Biochemist: Which surface of the target does this binder cover?

Structural biologist: Mostly a greasy, aromatic-rich groove between helices, bordered by loops and dotted with acidic residues. The target is a PHD-type zinc finger domain-containing protein from the tick genus Ixodes, and the binder is a small helical protein. Every structure here is a model, and every verdict on binding comes from computed interface scores, not from measured affinity.

Biochemist: These are the sequences, each numbered from its first residue.
Target: MGYTKTPNVCSVRWGKDNEVKARNRFIADEAPKHRGFEVKMCGLLVDSEKPYLGASPDGIVSCGCCDDAVLEIKCPATCANLKIDQAKSVLPYLDNNSARLKEDHAHYAQVQMQMALAKTTRAFFVVYTNVDLSGEEVLFNECFWNTTMSIAEEFYFSYVFPEIHGRELLKKIKDANDMCICKTQKSGSVLRCDACDRAVHMKCVKLRRMPKRWVCSACQL
Starting binder: GEIDLSEIFLIIFEMVALLQRNRGNEEAARDFFEEIMDESGIKDPEVREFLRRLFDKFVEFFERRNQ

Backbone model:
């Protein structure tokens, strides 16, 4: 099952601490090959028509000579002191011969999603260690995307979407029960304080009709 | 604490890719699924248990679809 073990606290901190180093090293290695090379940070990308699709690339690469690309960086703590030529035999997501990202690994799917949402056909998949860096170009794979998306959407809308909707309703009920002064489980109408947004059962504050505005006794003081 | 829709869908999308390669080896696929949750920063035990139940349903769904 690959070489990865559950990392300790030092391993998690190592990966976070080294992301900046990895980005700077990638820029240093790649920028001389391009005109006007730039890497911009991006946040969560969400599809406007399908809001359940989201991705957070480690950056967007642009230049004056090539199409934009997403950037995804991996800093494997288990290979911190290995060159990539050695790391490819340890990391489960790299091909043992070519050191390319395996198409049957979750990281490949992640990068494909990133490209789809960023509307790019190219990605740099970067692996960084203390002693080496590889920056492989990965191309958008429309066949993989269409096939994988079809199956994923079928499952999502058949099994996941109904349960998520039900959980949101139960959460609203639970929040009201946890916040009310009565400290008991009740069904029925819920009021929210206009000042502090605290939820209470309408019965618990002795109201017979839903008011247009309500402020709890604590906020009236 | 909360997991959003895009994180859930991305996990499903990754599971499809994983299981197409690892047909008949559910144990290996489950180990990769645990790694995905770890890498996604999902630490809440209740959320992790929900996702494990989702994984079980997905394996069953995937196997039926590929028969």
């Amino acid at each position: 099952m690959g070489y990865t073990k559950t990392p300790n606290v030092c391993s998690v901190r190592w990966g976070k601490d080294n992301e900046v180093k990895a980005r700077n090293r990638f820029i240093a290695d790649e920028a001389p090959k391009h005109r006007g090379f730039e890497v911009k940070m991006c946040g969560l990308l969400v599809d406007s028509e399908k809001p359940y699709l989201g991705a957070s690339p480690d950056g967007i690469v642009s230049c004056g000579c090539c199409d934009d690309a997403v950037l995804e960086i991996k800093c494997p703590a288990t290979c911190a002191n290995l060159k990539i030529d050695q790391a490819k035999s340890v990391l489960p997501y790299l091909d043992n011969n070519s050191a390319r990202l395996k198409e049957d690994h979750a990281h490949y799917a992640q990068v494909q999603m990133q490209m789809a949402l960023a509307k790019t056909t190219r990605a740099f998949f970067v692996v960084y260690t203390n002693v080496d860096l590889s920056g492989e170009e990965v191309l958008f794979n429309e066949c993989f995307w269409n096939t994988t998306m079809s199956i994923a959407e079928e499952f999502y809308f058949s099994y996941v979407f109904p349960e998520i909707h039900g959980r949101e309703l139960l959460k609203k009920i639970k929040d009201a029960n946890d916040m009310c002064i009565c400290k008991t489980q009740k069904s029925g109408s819920v009021l929210r304080c206009d000042a502090c947004d605290r939820a209470v059962h309408m019965k618990c504050v002795k109201l017979r009709r839903m008011p247009k505005r309500w402020v709890c006794s604590a906020c009236q003081l | 604490g909360e997991i959003d829709l895009s994180e859930i869908f991305l996990i499903i999308f990754e599971m499809v890719a994983l299981l197409q390669r690892n047909r008949g080896n559910e144990e290996a696929a489950r180990d990769f699924f645990e790694e995905i949750m770890d890498e996604s920063g999902i630490k809440d035990p209740e959320v992790r248990e929900f996702l494990r139940r989702l994984f079980d349903k997905f394996v069953e769904f995937f196997e039926r679809r590929n028969q």
Which binder residues hold the interface at the start?

Structural biologist: Helix 1 supplies Phe9, Ile12, Phe13 and Val16, which pack against target residues such as Met113, Met149 and Ala152. Helix 3 adds Leu54, Phe58 and Phe61 around the target's Phe155, and Arg65 forms a salt bridge with the target's Glu154.

Biochemist: Take Phe13Pro/Phe61Lys, one edit in helix 1 and one in helix 3. What happens to target engagement?

Structural biologist: Probably much weaker engagement, so the starting design stays the baseline. Phe13 sits among the target's Ala109, Met113, Phe144, Trp145, Thr148 and Met149, while Phe61 covers Ile151, Glu154, Phe155 and Tyr159. In the mutant, neither new residue is placed with any confidence. Proline tends to disrupt a helix and lysine brings charge to a greasy contact, so either could be to blame; the pair can't be separated.

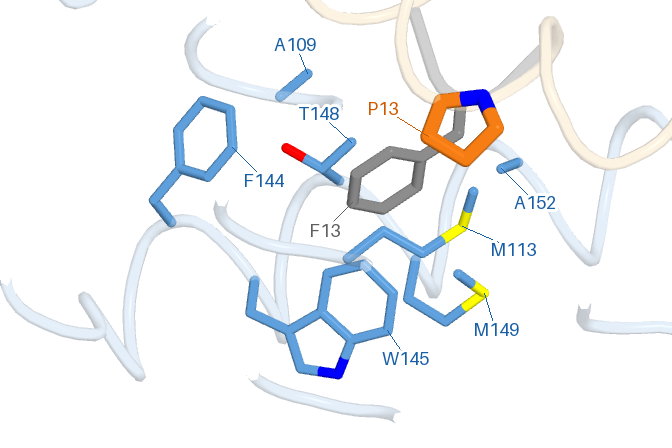
Close-up of Phe13Pro, with the old side chain in gray, the new one in orange and target residues including Met113, Phe144, Trp145 and Met149 in blue. In every panel, a dashed line is a polar contact in that particular model; some don't hold up in repeat predictions, and the text doesn't count them.

Biochemist: How would you characterise Ser6Phe/Arg21Lys, both in helix 1?

Structural biologist: Binding is predicted to be essentially unchanged, and the baseline stands. Ser6 touches only the target's Gly54, whereas Phe6 reaches Leu44, Val46, Tyr52, Leu53 and Gly54. Lys21 keeps Arg21's contact with the target's Asp104, and its positive charge. The larger aromatic surface brings no visible net gain, and the contacts don't say why.

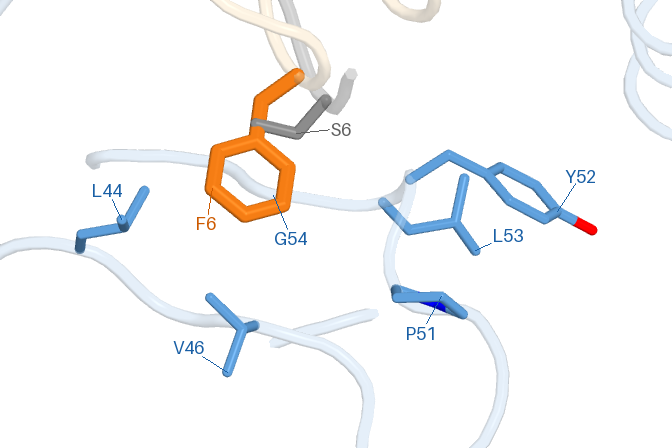
Close-up of Ser6Phe beside the target's Leu44, Val46, Tyr52 and Leu53.

Biochemist: Should Arg21Phe be prioritized when choosing binders to make?

Structural biologist: No particular reason to; predicted binding is about the same, and the baseline is kept. Phe21 still lies against the target's Asp104, as Arg21 does. Elsewhere, the binder's Arg64 picks up a hydrogen bond to the target's Tyr159. Position 21 has just this one neighbour, which may be why swapping charge for an aromatic ring matters so little.

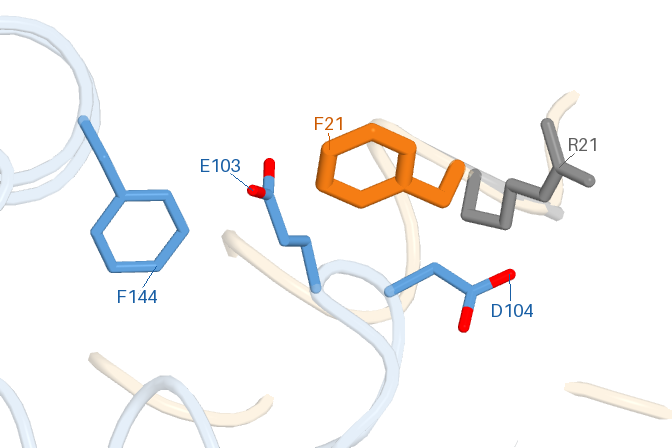
Close-up of Arg21Phe near the target's Glu103, Asp104 and Phe144.

Biochemist: Is Lys57Arg, in helix 3, an upgrade or a downgrade?

Structural biologist: Neither; the model calls it a sideways move, and the baseline holds. Lysine and arginine both pack on the target's Phe155, and both are long and positively charged, so the edit probably changes little that the target can sense. The Arg64 hydrogen bond to Tyr159 appears here too, again without a clear benefit.

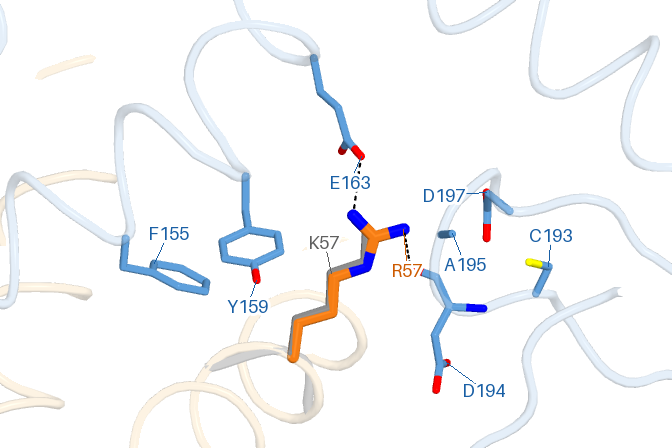
Close-up of Lys57Arg, the old binder laid onto the new pose, with the target's Phe155, Tyr159 and Glu163.

Biochemist: And Ile12Thr/Glu14Tyr, back in helix 1?

Structural biologist: Engagement is probably weaker, so this mutant is dropped. Ile12 packs on the target's Ala152, Phe155, Tyr156 and Val160; Thr12 keeps only the first two. Tyr14 adds Ala109 and Gln110 to the contact Glu14 already has with Ala106. Threonine is smaller and more polar than isoleucine, which may cost greasy packing, but the edits came together and Tyr14 could share the blame.

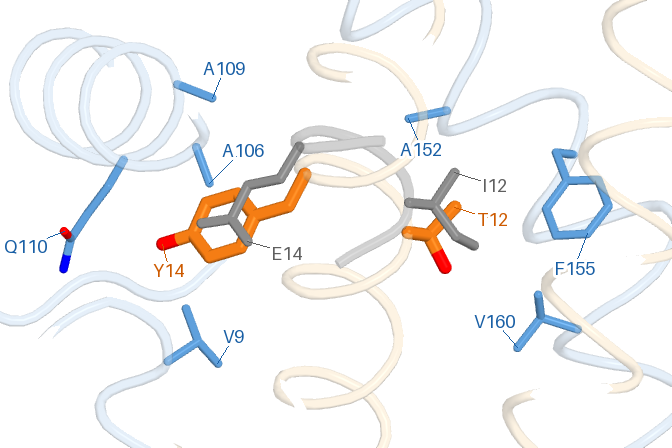
Close-up of Ile12Thr/Glu14Tyr with the target's Ala106, Gln110, Phe155 and Val160.

Biochemist: What about Ile12Val by itself?

Structural biologist: Predicted binding is unchanged, and so is the baseline. Val12 also loses Tyr156 and Val160 while keeping Ala152 and Phe155. Valine is still fully hydrophobic, so the pocket seems to tolerate a slightly smaller side chain of the same character.

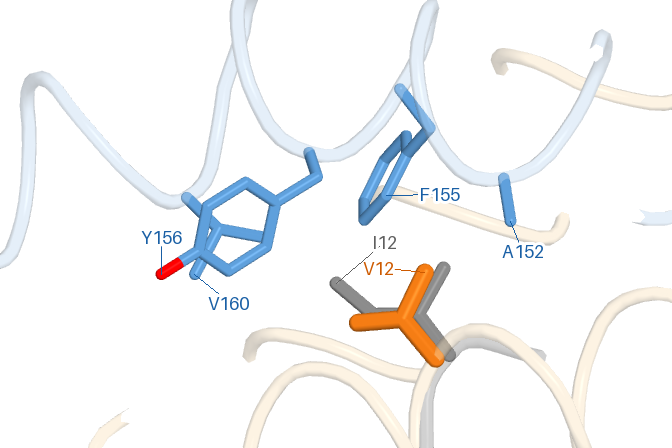
Close-up of Ile12Val with the target's Ala152, Phe155, Tyr156 and Val160.

Biochemist: Would you prioritize Glu14Asp?

Structural biologist: No, deprioritize it; binding is predicted to fall, and the baseline remains. Asp14 keeps the charge and the contact with the target's Ala106. Arg21 even gains a salt bridge with the target's Glu103, while Ser6 lets go of Gly54. Aspartate is one carbon shorter, which may suit this spot less well, but the contacts don't really account for the drop.

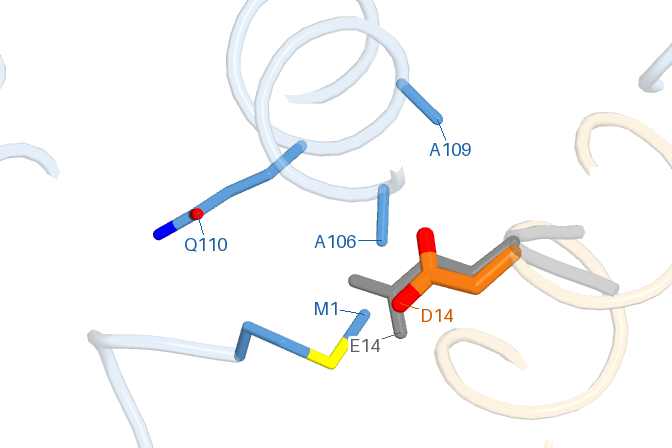
Close-up of Glu14Asp near the target's Ala106, Ala109 and Gln110.

Biochemist: Phe61Met, in helix 3: upgrade or downgrade?

Structural biologist: A downgrade, by prediction, and it isn't carried forward. Phe61 spans the target's Ile151, Glu154, Phe155 and Tyr159; Met61 holds only Phe155 and Tyr159, and the neighbouring Arg65 loses Ile151. Methionine is hydrophobic but lacks the aromatic ring, which probably matters beside Phe155 and Tyr159.

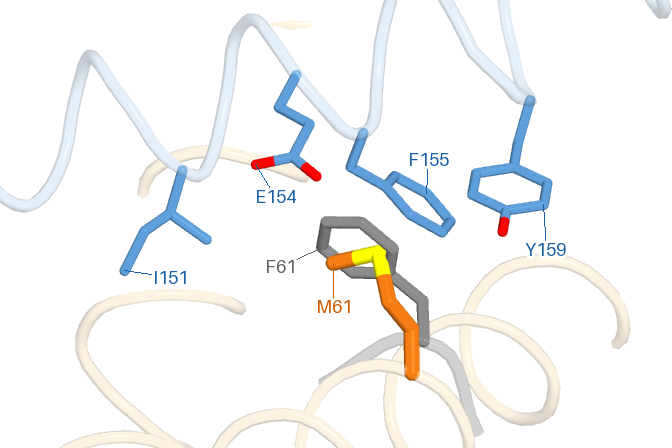
Close-up of Phe61Met with the target's Ile151, Glu154, Phe155 and Tyr159.

Biochemist: Next, Ser6Gln/Ala17His, both in helix 1. What should happen to engagement?

Structural biologist: Probably stronger engagement, and this mutant becomes the new baseline. Gln6 hydrogen-bonds to the backbone of the target's Pro51 and packs on Leu53 and Gly54, where Ser6 has Gly54 alone. His17 hydrogen-bonds to the backbone of Glu103 and packs on Asp104, Ala109 and Phe144, where Ala17 has only Phe144. Both longer polar side chains find partners in the target's loops, a likely source of the gain, though their shares can't be divided.

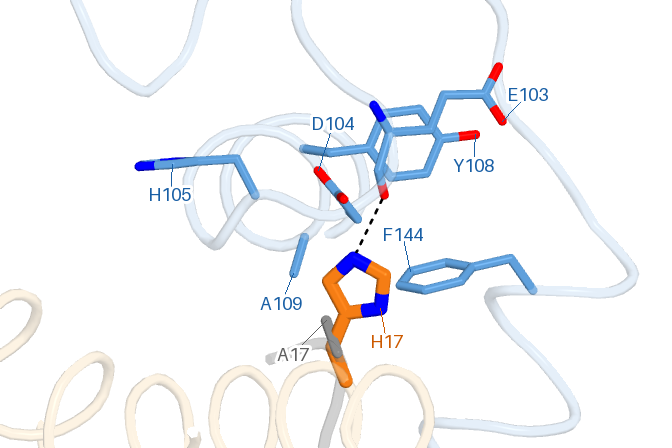
Close-up of Ala17His with the target's Glu103, Asp104, Ala109 and Phe144.

Biochemist: On that new baseline, how does Ile12Val/Glu39Asp fare?

Structural biologist: Binding is predicted to be unchanged, so neither edit is kept. Val12 again gives up the target's Tyr156 and Val160. In helix 2, Glu39 and Asp39 each make only slight contact with the target's His107. Both edits preserve the type of side chain, which fits the flat result.

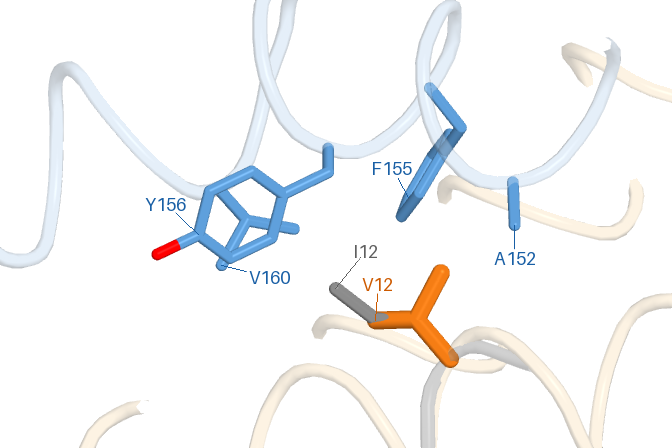
Close-up of Ile12Val on the new baseline, with the target's Ala152, Phe155, Tyr156 and Val160.

Biochemist: Does Ile8Thr/Arg21Pro, in helix 1, deserve priority?

Structural biologist: No, deprioritize it; predicted binding falls sharply, and the baseline stays put. Ile8 lightly touches the target's Val160 and Ile164, and Thr8 keeps only Val160. Pro21 loses the steady contact with Asp104. Proline's poor fit within a helix is a plausible cause, but the double edit leaves that unproven.

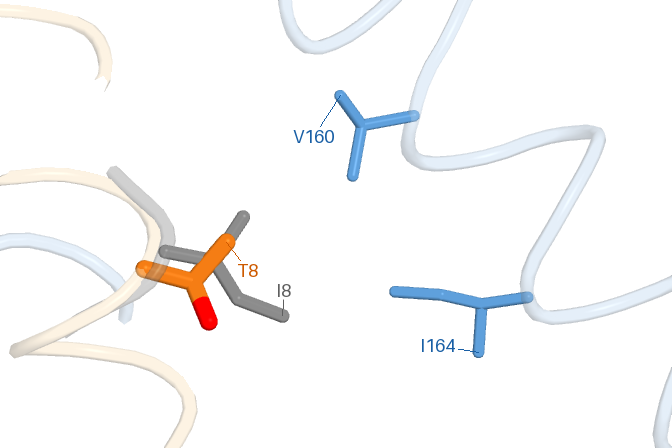
Close-up of Ile8Thr with the target's Val160 and Ile164.

Biochemist: Is Glu2Asn, in the loop before helix 1, a step up or down?

Structural biologist: Neither; it is predicted to be a sideways move, and the baseline is unaltered. Neither Glu2 nor Asn2 holds a steady contact with the target, so losing the charge probably has little to act on.

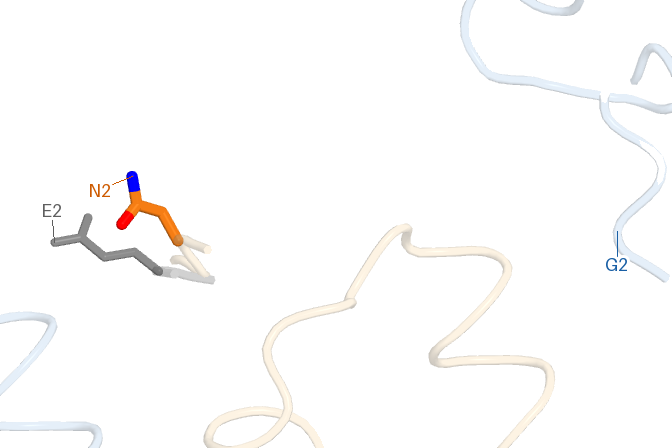
Close-up of Glu2Asn near the target's Gly2.

Biochemist: Position 21 again, now as Arg21Asn. What is the consequence?

Structural biologist: Probably stronger engagement, and Asn21 joins the baseline. It packs on the target's Asp104 just as Arg21 does. The binder's Arg53 also no longer sits close to the target's like-charged Arg167, though Leu54 loses Val160. These shifts don't clearly explain the improvement.

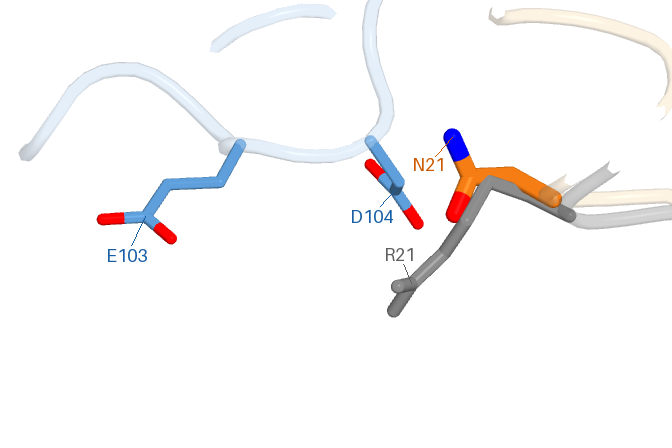
Close-up of Arg21Asn with the target's Glu103 and Asp104.

Biochemist: Characterise Leu54Gln, in helix 3.

Structural biologist: Improved binding, by prediction, and the baseline moves again. Leu54 packs on the target's Phe155. Gln54 keeps that, adds Val160 and forms a hydrogen bond to Glu163. A polar side chain that can satisfy the acidic residue while still packing is the likely advantage, even though Ile12 loses Ala152 and Tyr156.

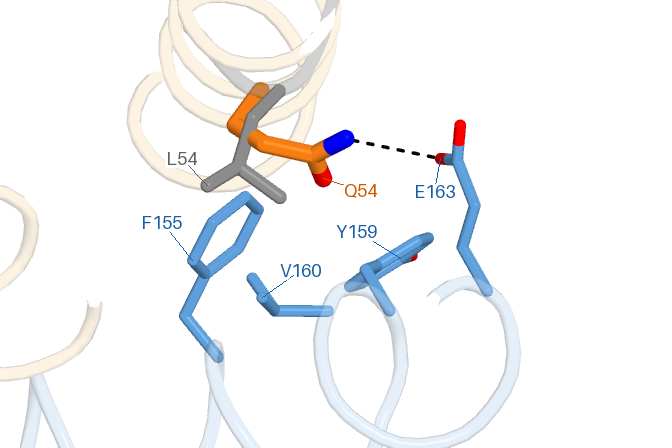
Close-up of Leu54Gln with the target's Phe155, Val160 and Glu163.

Biochemist: Should Glu39Asp, now alone, be prioritized?

Structural biologist: No particular reason to; predicted binding is unchanged, and Glu39 stays. In this baseline Glu39 hydrogen-bonds to the target's His107, while the shorter Asp39 only grazes it. That bond seems to count for little.

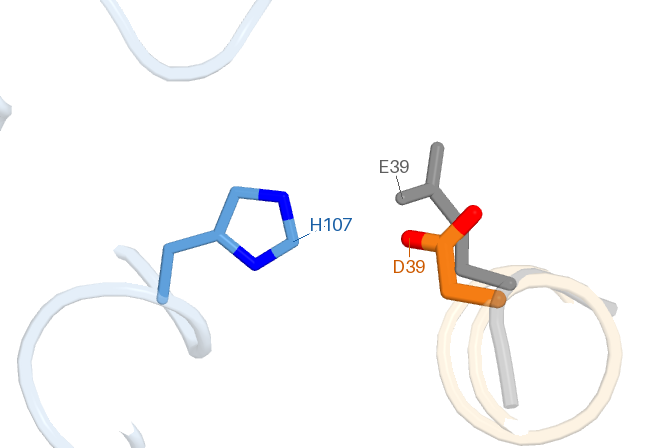
Close-up of Glu39Asp beside the target's His107.

Biochemist: So which design finishes best?

Structural biologist: The one carrying Ser6Gln, Ala17His, Arg21Asn and Leu54Gln, predicted to be far better than the start.
Final binder: GEIDLQEIFLIIFEMVHLLQNNRGNEEAARDFFEEIMDESGIKDPEVREFLRRQFDKFVEFFERRNQ

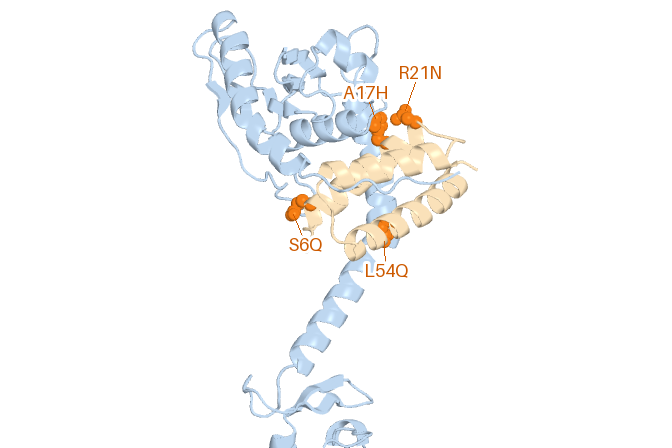
The whole final complex, with the target in pale blue, the binder in pale orange and the side chains that differ from the start as orange spheres.

Biochemist: What does this target want from a binder?

Structural biologist: The predictions favor a hydrophobic core with polar groups around it. Phe61 should stay aromatic, since methionine alone weakens predicted binding. Position 12 accepts isoleucine or valine; threonine appears only in a losing pair. Phe13 fills the pocket around Met113 and Trp145, though its replacement was never tested alone.

Around that core, glutamine at 54 has the clearest support, reaching Glu163 while packing on Phe155. Gln6 and His17 are favored as a pair, for their hydrogen bonds to loop backbone. Asparagine is favored at 21, for reasons the contacts leave open, and glutamate at 14 is preferred over aspartate.

As for what to avoid, proline within helix 1 is the main suspect, since both pairs containing it fall far, though neither isolates it. Extra contact is no guarantee either: Phe6 touches more of the target than Ser6, yet its mutant gains nothing.